Designing an antibody Fv against a Mitsuokella GGDEF domain-containing protein

This site on a GGDEF domain-containing protein from Mitsuokella mixes exposed hydrophobic side chains with charged ones, many of them acidic. A binder must cover the oily patches while compensating polar groups for the water they lose. All structures and outcomes here are a model's predictions, plausible but not verified by measurement.

Target sequence: MTRLANVKGLLFLLAQYLDEYRFGHRNFVAVFIRIRAIDRLLRRYGEEACNELLGCIADEIRRIVGPVGASGRFDRNQFLVFSQYTSQEEVRDLGQRLRTGIEAIHSFGQRSCTLFVEMHMAYPQDQSDFYEDIIAALLDRWKKKS

Starting Fv: VH: QVQLQESGPGLVKPSETLSLTCTVSGFSIDSHFWHWVRQAPGKGLEWLGVIFLFDNAIYNTPFTSRLTISVDTSKNQFSLKLSSVTAADTAVYYCARGIGAKKQHWGQGTLVTVSS VL: EIVLTQSPDFQSVTPKEKVTITCRASQSVRSLLHWYQQKPDQSPKLLIKYASTLESGIPSRFSGSGSGTDFTLTINSLEAEDAATYYCQQGRFLPPTFGQGTKLEIK

The predicted pose of the binder on its target:
């Protein structure tokens, strides 16, 4: 089991970040992460065997995001991070650290793996954005890139 | 324009499964949140559940054991199945997009009567 | 789960009067409280979002106020077409929940 928020918890956290953006004027970014290798490994070995890998990924995400950010597992191979920021350089640094840290994971248990991170970012566009709007924006960018 | 249309049988026997489909036009179903809401005759609105992102479904607590929401992306449709129905499940059923979003779209609703 | 309690359940009103409908949440929903109008045999129609923001195309006689747990929908100078059932809905927490409704009729 990962120590990241589940889907319901992610939506709750996003609502809190939207509150702070809307009422506290604190900018934040939503970072969507997909690791296609997890799909293949889950099909091959099953969820129990891959729980160690998911835990390693979760631990790395939490380490990079730190106590002030939020992170969760959105689906079996998808993760979502929310982070407040003061500059675009901070956002780029967060993205680089997430990619590098996750892709440095080469094994789980007695099994080897190669992880390749696909990453997309979305921002609230105006004060009236709801959590569904943020998630939808990430999905639209995902579909356009593919 | 985005349009949602409910379809399915208007009459279902007790203990059977109520099955409805919402057909979406003017928008891709695999990119947003798709809700089911119902309204018993003379009663208020009751949120049933939502589906989004590759089959992530969240159900209202009373329905978790009986309700399934699913997506068919090839037909641009999402569906509701409610098992073991009783007369208490008689209602107008609405499909909706974006109850938790800036813009909402609702179907016209379809009455489903549970009767012998 | 957040319970929303509307008041009154029913009100018979005279045209051109001011109408006030209240919604109380069982815990704070900050400003994420929305109002819907539903006429007979129609789907719900969003009137007001974020407690006080009027949806595009809704007449200015409708207004909303409040934050936290106590919210009000106001119709200034009621028109005959405003006869409908009104619902509040909180959007802060899952599951989204609706008030029990307030039915307005014209005398």
């Amino acid at each position: 089991m990962t120590r990241l928020a589940n889907v319901k918890g992610l939506l709750f956290l996003l609502a809190q970040y939207l509150d702070e953006y809307r009422f506290g004027h604190r900018n934040f970014v939503a970072v969507f992460i997909r690791i296609r290798a997890i799909d293949r490994l889950l099909r091959r070995y099953g969820e129990e065997a891959c729980n160690e890998l998911l835990g390693c990924i979760a631990d790395e995400i939490r380490r990079i995001v730190g106590p002030v950010g939020a992170s969760g597992r959105f689906d079996r191979n998808q993760f979502l991070v929310f982070s407040q920021y003061t500059s675009q350089e901070e956002v780029r640094d967060l993205g680089q650290r997430l990619r590098t840290g996750i892709e440095a994971i080469h094994s789980f248990g007695q099994r080897s793996c190669t992880l390749f991170v696909e990453m997309h970012m979305a921002y609230p566009q105006d004060q009236s954005d709801f959590y569904e709007d943020i998630i939808a924006a990430l999905l639209d960018r995902w579909k356009k890139k593919s | 324009q985005v349009q949602l249309q409910e379809s399915g049988p208007g009459l279902v026997k007790p203990s059977e499964t109520l099955s409805l489909t919402c057909t979406v036009s003017g928008f891709s179903i695999d990119s947003h949140f798709w809700h089911w809401v119902r309204q018993a005759p003379g009663k208020g609105l009751e949120w049933l559940g939502v589906i989004f992102l590759f089959d992530n479904a969240i159900y209202n607590t009373p329905f978790t054991s009986r309700l399934t929401i699913s997506v068919d992306t090839s037909k641009n449709q999402f569906s509701l199945k409610l098992s073991s129905v009783t007369a208490a499940d008689t209602a107008v059923y609405y499909c909706a997009r974006g109850i938790g979003a800036k813009k909402q779209h609702w179907g016209q609703g379809t009455l489903v009567t549970v009767s012998s | 789960e957040i319970v929303l309690t509307q008041s009154p359940d029913f009100q018979s009103v005279t045209p051109k009067e001011k109408v006030t409908i209240t919604c109380r949440a069982s815990q704070s929903v900050r400003s994420l409280l929305h109002w819907y109008q539903q006429k007979p045999d129609q789907s719900p129609k969003l009137l007001i979002k974020y407690a006080s923001t009027l949806e595009s195309g809704i007449p200015s006689r409708f207004s909303g106020s409040g934050s936290g747990t106590d919210f009000t929908l106001t119709i200034n100078s009621l028109e005959a077409e405003d006869a409908a059932t009104y619902y509040c809905q909180q959007g802060r927490f899952l599951p989204p929940t609706f008030g029990q409704g307030t039915k307005l009729e014209i005398k």

Binder residues carry H: (heavy chain) or L: (light chain), target residues have no prefix, and numbering is sequential along each chain. Each design is built from and compared with the reference, the best design so far, initially the starting Fv.

1. Q: What do H:L53Q and H:K102N do? A: Predicted binding is essentially unchanged, and the reference stays. H:Gln53 still touches Phe74 and Leu139 and adds a hydrogen bond to Gln78. In CDR-H3, H:Asn102 gives up salt bridges to Asp126 and Asp129 but meets Phe130, so gains and losses may cancel.

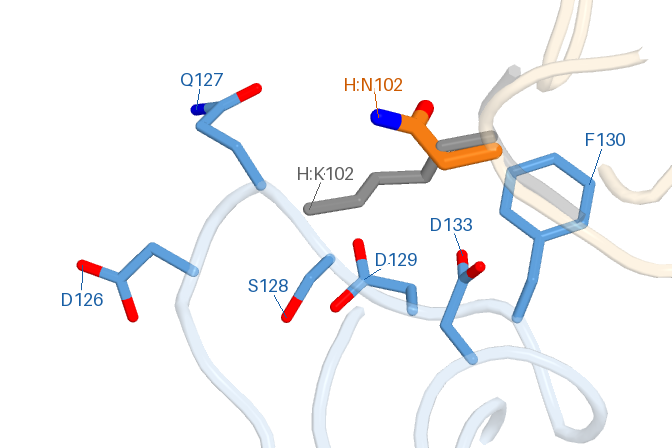
H:K102N, with the old side chain gray, the new one orange and target residues, including Asp126, Asp129 and Phe130, blue. Dashes in these pictures mark polar contacts in a single prediction; the text counts only contacts that most of the models share.

2. Q: How does H:N56H with H:K102Y fare? A: It ranks far lower. The mutations replace a contact with Val7 and the lysine serving the acidic loop. No reliable binding pose emerges, so the cause is uncertain.

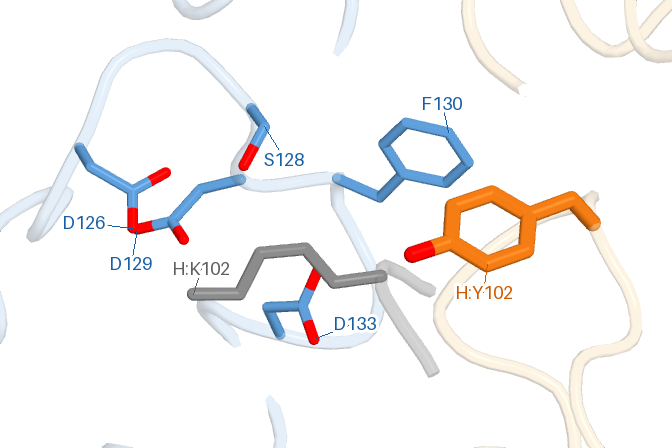
H:K102Y overlaid on the reference pose, near Asp126, Asp129 and Asp133.

3. Q: What follows from H:N56K and L:G91R? A: Predicted binding is improved, and this becomes the reference. In CDR-H2, H:Lys56 trades the Val7 contact for a salt bridge to Asp75. In CDR-L3, where glycine only grazed Tyr131, L:Arg91 lies against Phe130, hydrogen-bonds to Tyr131 and pairs with Glu132. Either new charge pair could contribute.

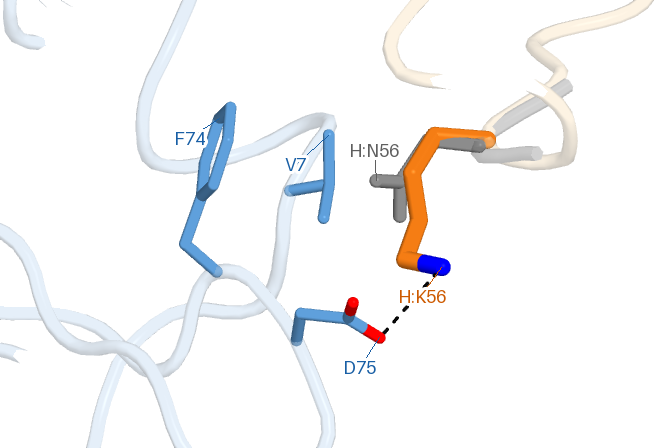
H:N56K beside Val7, Phe74 and Asp75.

4. Q: What about H:A101L and H:K102R? A: This design is expected to be a much weaker binder. H:Ala101 sat just within reach of Phe130, Glu132 and Asp133, while H:Lys102 bridged two aspartates. Larger residues may crowd this loop, but the model cannot place the variant reliably.

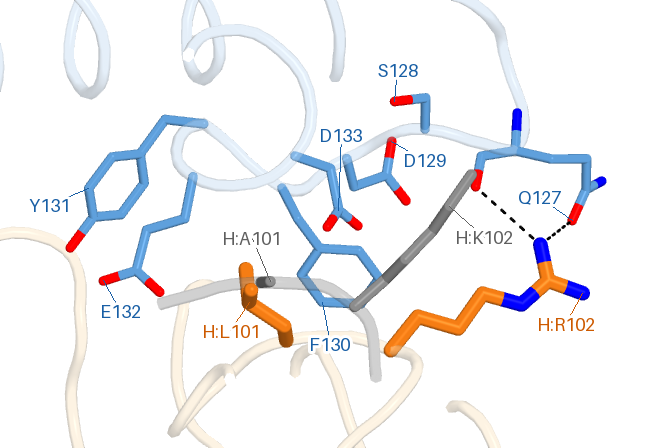
H:A101L and H:K102R near Asp129, Phe130, Glu132 and Asp133.

5. Q: Where does H:D30S with L:R91G rank? A: About level with the reference, which is kept. Salt bridges to Lys143 and Glu132 both disappear, so neither seems essential here. This hints that H:Lys56 matters more than L:Arg91 in design 3, without isolating it.

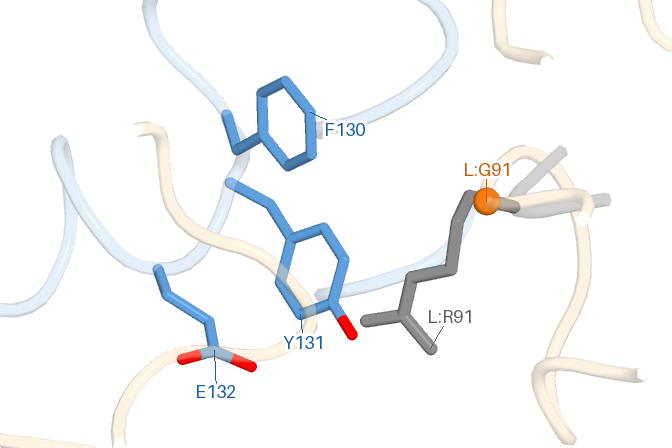
L:R91G beside Phe130, Tyr131 and Glu132.

6. Q: What is the effect of H:H32Y and L:R92L? A: The design ranks far higher and becomes the reference. In CDR-H1, H:Tyr32 keeps histidine's contact with Ala136 and adds a hydrogen bond to Asp133. L:Leu92 settles against Phe12, which arginine only brushed. Tyrosine's longer reach and leucine's hydrophobic fit may both help, as may new light-chain hydrogen bonds to Ser128 and Asp129.

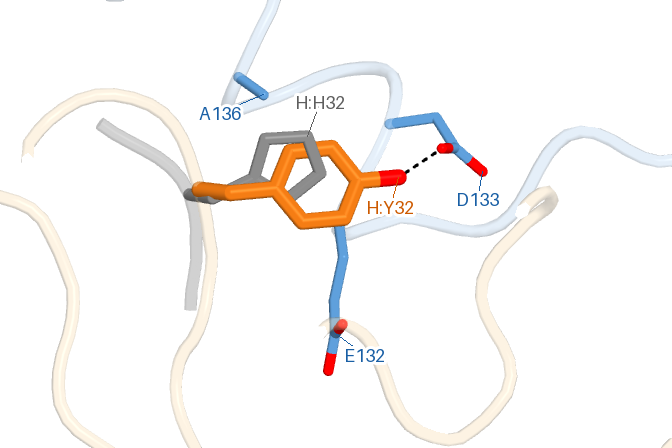
H:H32Y beside Glu132, Asp133 and Ala136.

7. Q: How do H:F52I and L:L92V compare? A: Predicted binding is reduced. The smaller side chains still touch Phe74 and Phe12 respectively, but perhaps cover these rings less well. L:Arg91 also loses its polar links to Tyr131 and Glu132.

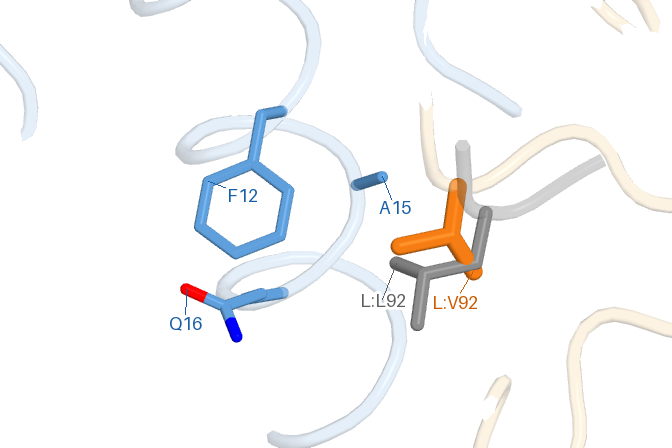
L:L92V near Phe12, Ala15 and Gln16.

8. Q: What happens with H:F33S and H:K56H? A: The pair is predicted to impair binding severely. It removes a ring resting on Glu132 and Ile135, along with the lysine paired with Asp75. Either loss could matter, and there is no dependable pose to examine.

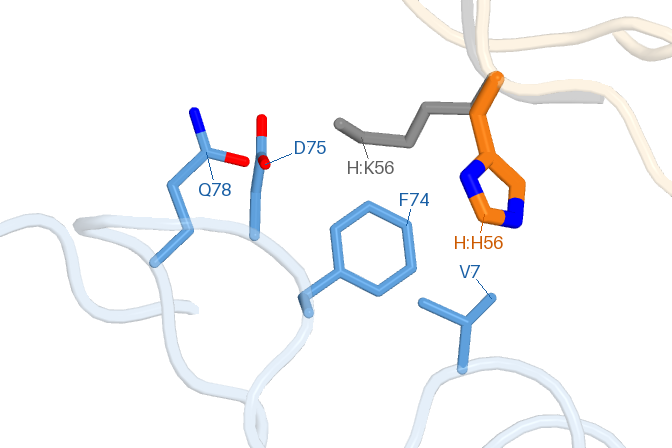
H:K56H overlaid on the reference pose, near Phe74, Asp75 and Gln78.

9. Q: What do H:A101R and L:Y50E do? A: The design ranks lower, despite new salt bridges from H:Arg101 to Asp129 and L:Glu50 to Arg22. The CDR-L2 tyrosine's hydrogen bonds to the backbone of Ser128 and Asp129 are gone, and H:Lys102 loses Asp126. The new pairs apparently fail to repay these losses.

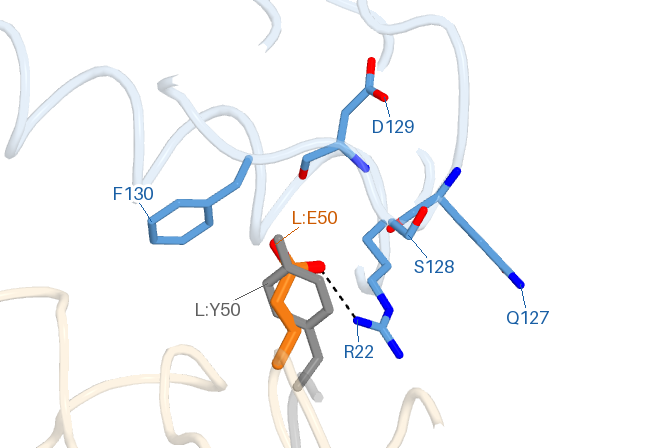
L:Y50E near Arg22, Ser128, Asp129 and Phe130.

10. Q: How does H:H35R with L:S31F fare? A: Predicted binding is greatly reduced. H:His35 hydrogen-bonded to Glu132, and L:Ser31 lay against Phe23. The replacements may be too bulky, though this is conjecture without a trustworthy pose.

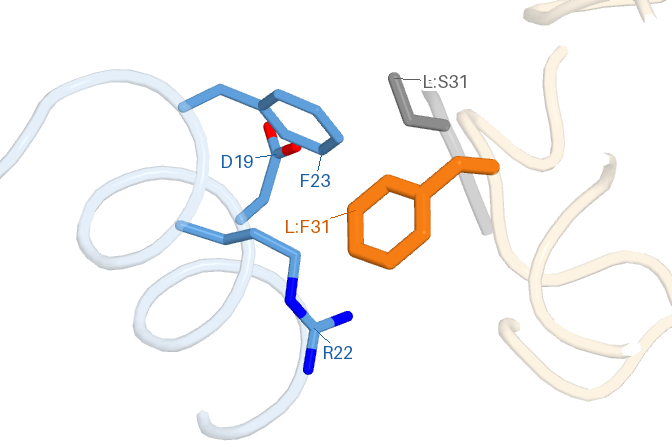
L:S31F beside Asp19, Arg22 and Phe23.

11. Q: What follows from H:L53T and L:S31D? A: A much weaker binder is expected. H:Thr53 retains contact with Phe74 and Leu139, though it is more polar than leucine. In CDR-L1, L:Asp31 leaves Phe23 and pairs with Arg22, but lies close to Asp19, where repulsion may outweigh that gain.

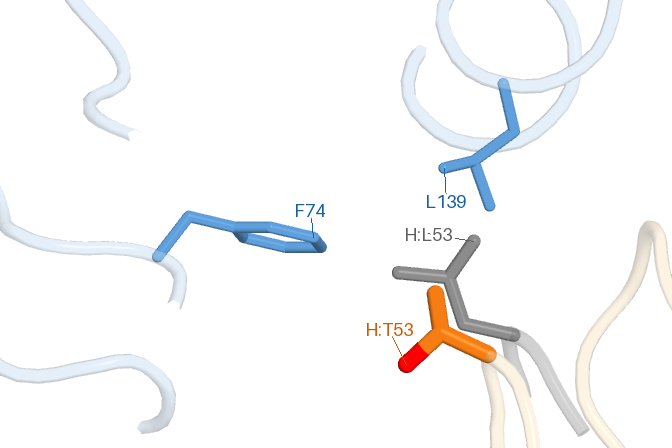
H:L53T beside Phe74 and Leu139.

12. Q: Where does H:A101R with L:L32G rank? A: Far lower. Glycine abandons the contacts L:Leu32 made with Asp19 and Phe130. As in design 9, H:Arg101 reaches Asp129 while H:Lys102 loses Asp126, suggesting that the neighboring cations compete for the acidic loop.

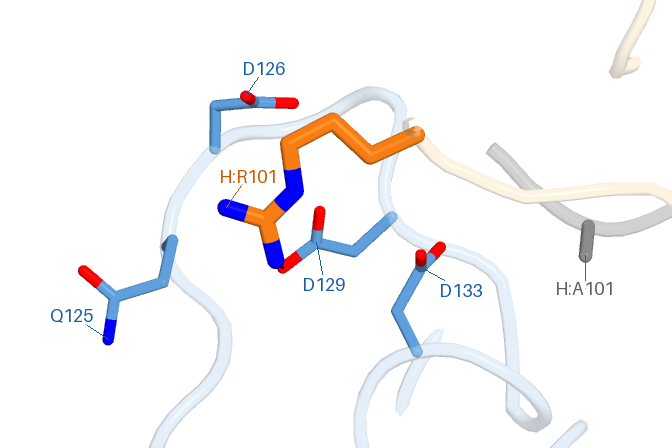
H:A101R near Asp126, Asp129 and Asp133, with the old binder overlaid on the new pose.

13. Q: What about H:I99L and H:A101G? A: They are predicted to improve binding, and both enter the reference. H:Leu99 makes a backbone hydrogen bond to Glu132, which isoleucine hardly touched. H:Gly101, like alanine, makes little contact, but H:Lys102 now also rests against Asp129. The benefit may come from how CDR-H3 settles.

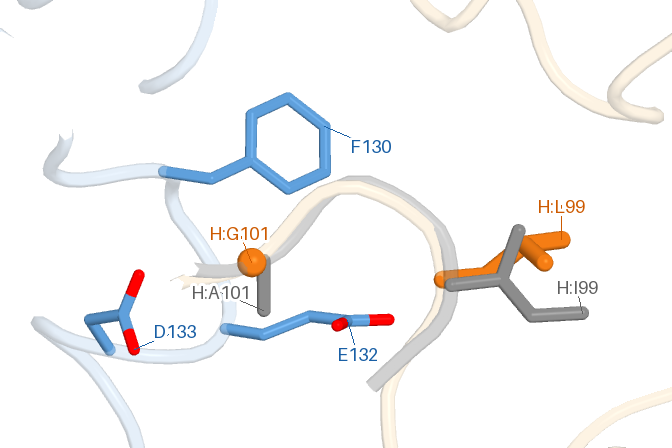
H:I99L and H:A101G near Phe130, Glu132 and Asp133.

14. Q: What is the effect of H:Y32R and L:S31K? A: Predicted binding is about the same, so neither is adopted. H:Arg32 replaces tyrosine's hydrogen bond to Asp133 with a salt bridge and keeps Ala136. L:Lys31 touches Phe23 as serine did. Both seem able to fill the old roles.

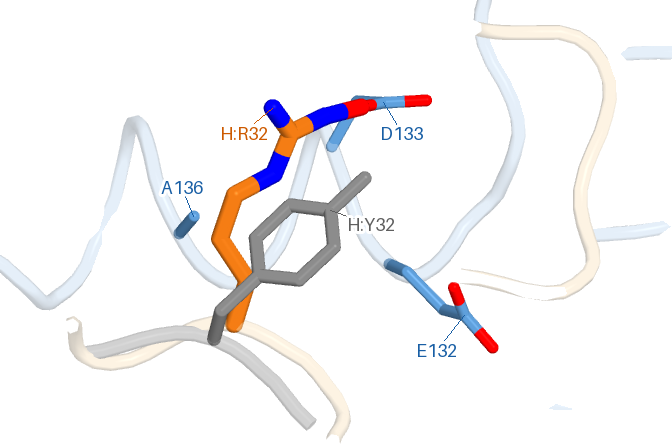
H:Y32R beside Glu132, Asp133 and Ala136.

15. Q: How do H:Y32N and H:K56G compare? A: The design ranks far lower and has no convincing pose. Asparagine may be too short to reach Asp133 as tyrosine did, and glycine cannot reproduce lysine's hold on Phe74 and Asp75. Their effects cannot be separated.

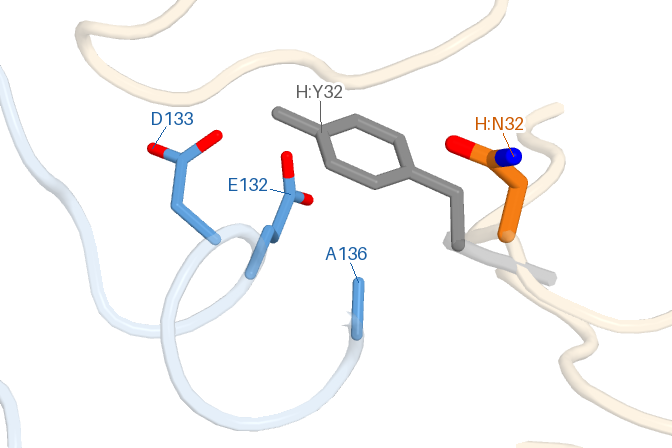
H:Y32N overlaid on the reference pose, near Glu132, Asp133 and Ala136.

16. Q: What happens with H:I58W and L:R91I? A: Predicted binding is reduced. H:Trp58 touches Val7 and Leu11 instead of Lys8. L:Ile91 keeps Phe130 but loses the polar bonds to Tyr131 and Glu132. Since glycine is tolerated there in design 5, the cause may instead be awkward bulk, or the packing that H:Tyr32 and H:Lys56 lose.

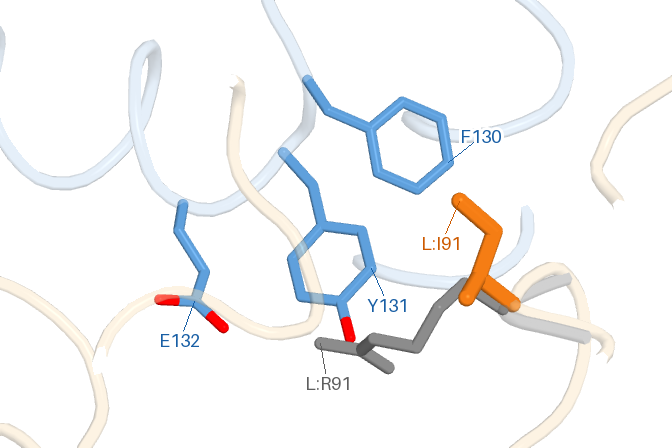
L:R91I beside Phe130, Tyr131 and Glu132.

17. Q: What do H:S28I and L:S31A do? A: They leave predicted binding essentially unchanged, and the reference stands. Neither H:Ser28 nor H:Ile28 holds a lasting contact here. L:Ala31 loses Phe23 and only skims Asp19, suggesting that serine's contact is dispensable.

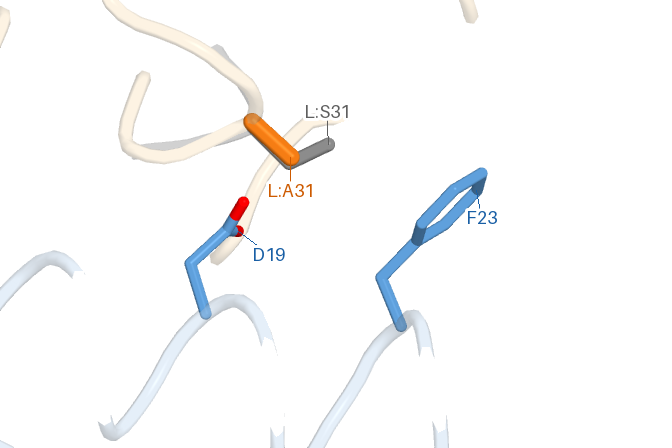
L:S31A near Asp19 and Phe23.

Design 13 is the best overall, ranking far higher than the start, with a confidently predicted interface. It carries H:H32Y, H:N56K, H:I99L, H:A101G, L:G91R and L:R92L.

Final Fv: VH: QVQLQESGPGLVKPSETLSLTCTVSGFSIDSYFWHWVRQAPGKGLEWLGVIFLFDKAIYNTPFTSRLTISVDTSKNQFSLKLSSVTAADTAVYYCARGLGGKKQHWGQGTLVTVSS VL: EIVLTQSPDFQSVTPKEKVTITCRASQSVRSLLHWYQQKPDQSPKLLIKYASTLESGIPSRFSGSGSGTDFTLTINSLEAEDAATYYCQQRLFLPPTFGQGTKLEIK

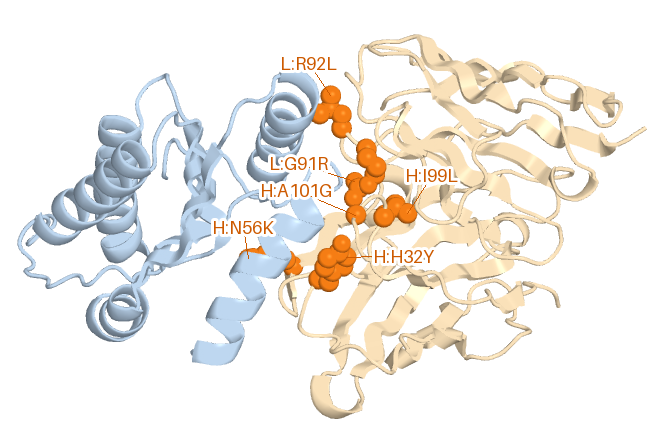
The final complex, with the target pale blue, the binder pale orange and side chains that differ from the start as orange spheres.

What does this target want? Because the mutations come in pairs, single-position preferences are inferences. The predictions favor cations and hydrogen-bond donors facing the acids: H:Lys56 at Asp75, H:Lys102 at Asp126 and Asp129, H:His35 at Glu132, and H:Tyr32 or H:Arg32 at Asp133. They also favor substantial hydrophobic side chains, with H:Phe33 on Ile135, H:Phe52 and H:Leu53 on Phe74, L:Leu92 on Phe12 and L:Leu32 on Phe130, while L:Tyr50 bonds to the acidic loop's backbone. CDR-H3 fares best with a small H:Gly101 alongside H:Leu99.

The predictions disfavor bulk at H:101, tyrosine or arginine at H:102, histidine or glycine at H:56, aspartate or phenylalanine at L:31, and trimming the hydrophobic contacts. An added salt bridge is no guarantee of better predicted binding when it displaces existing bonds or brings like charges together.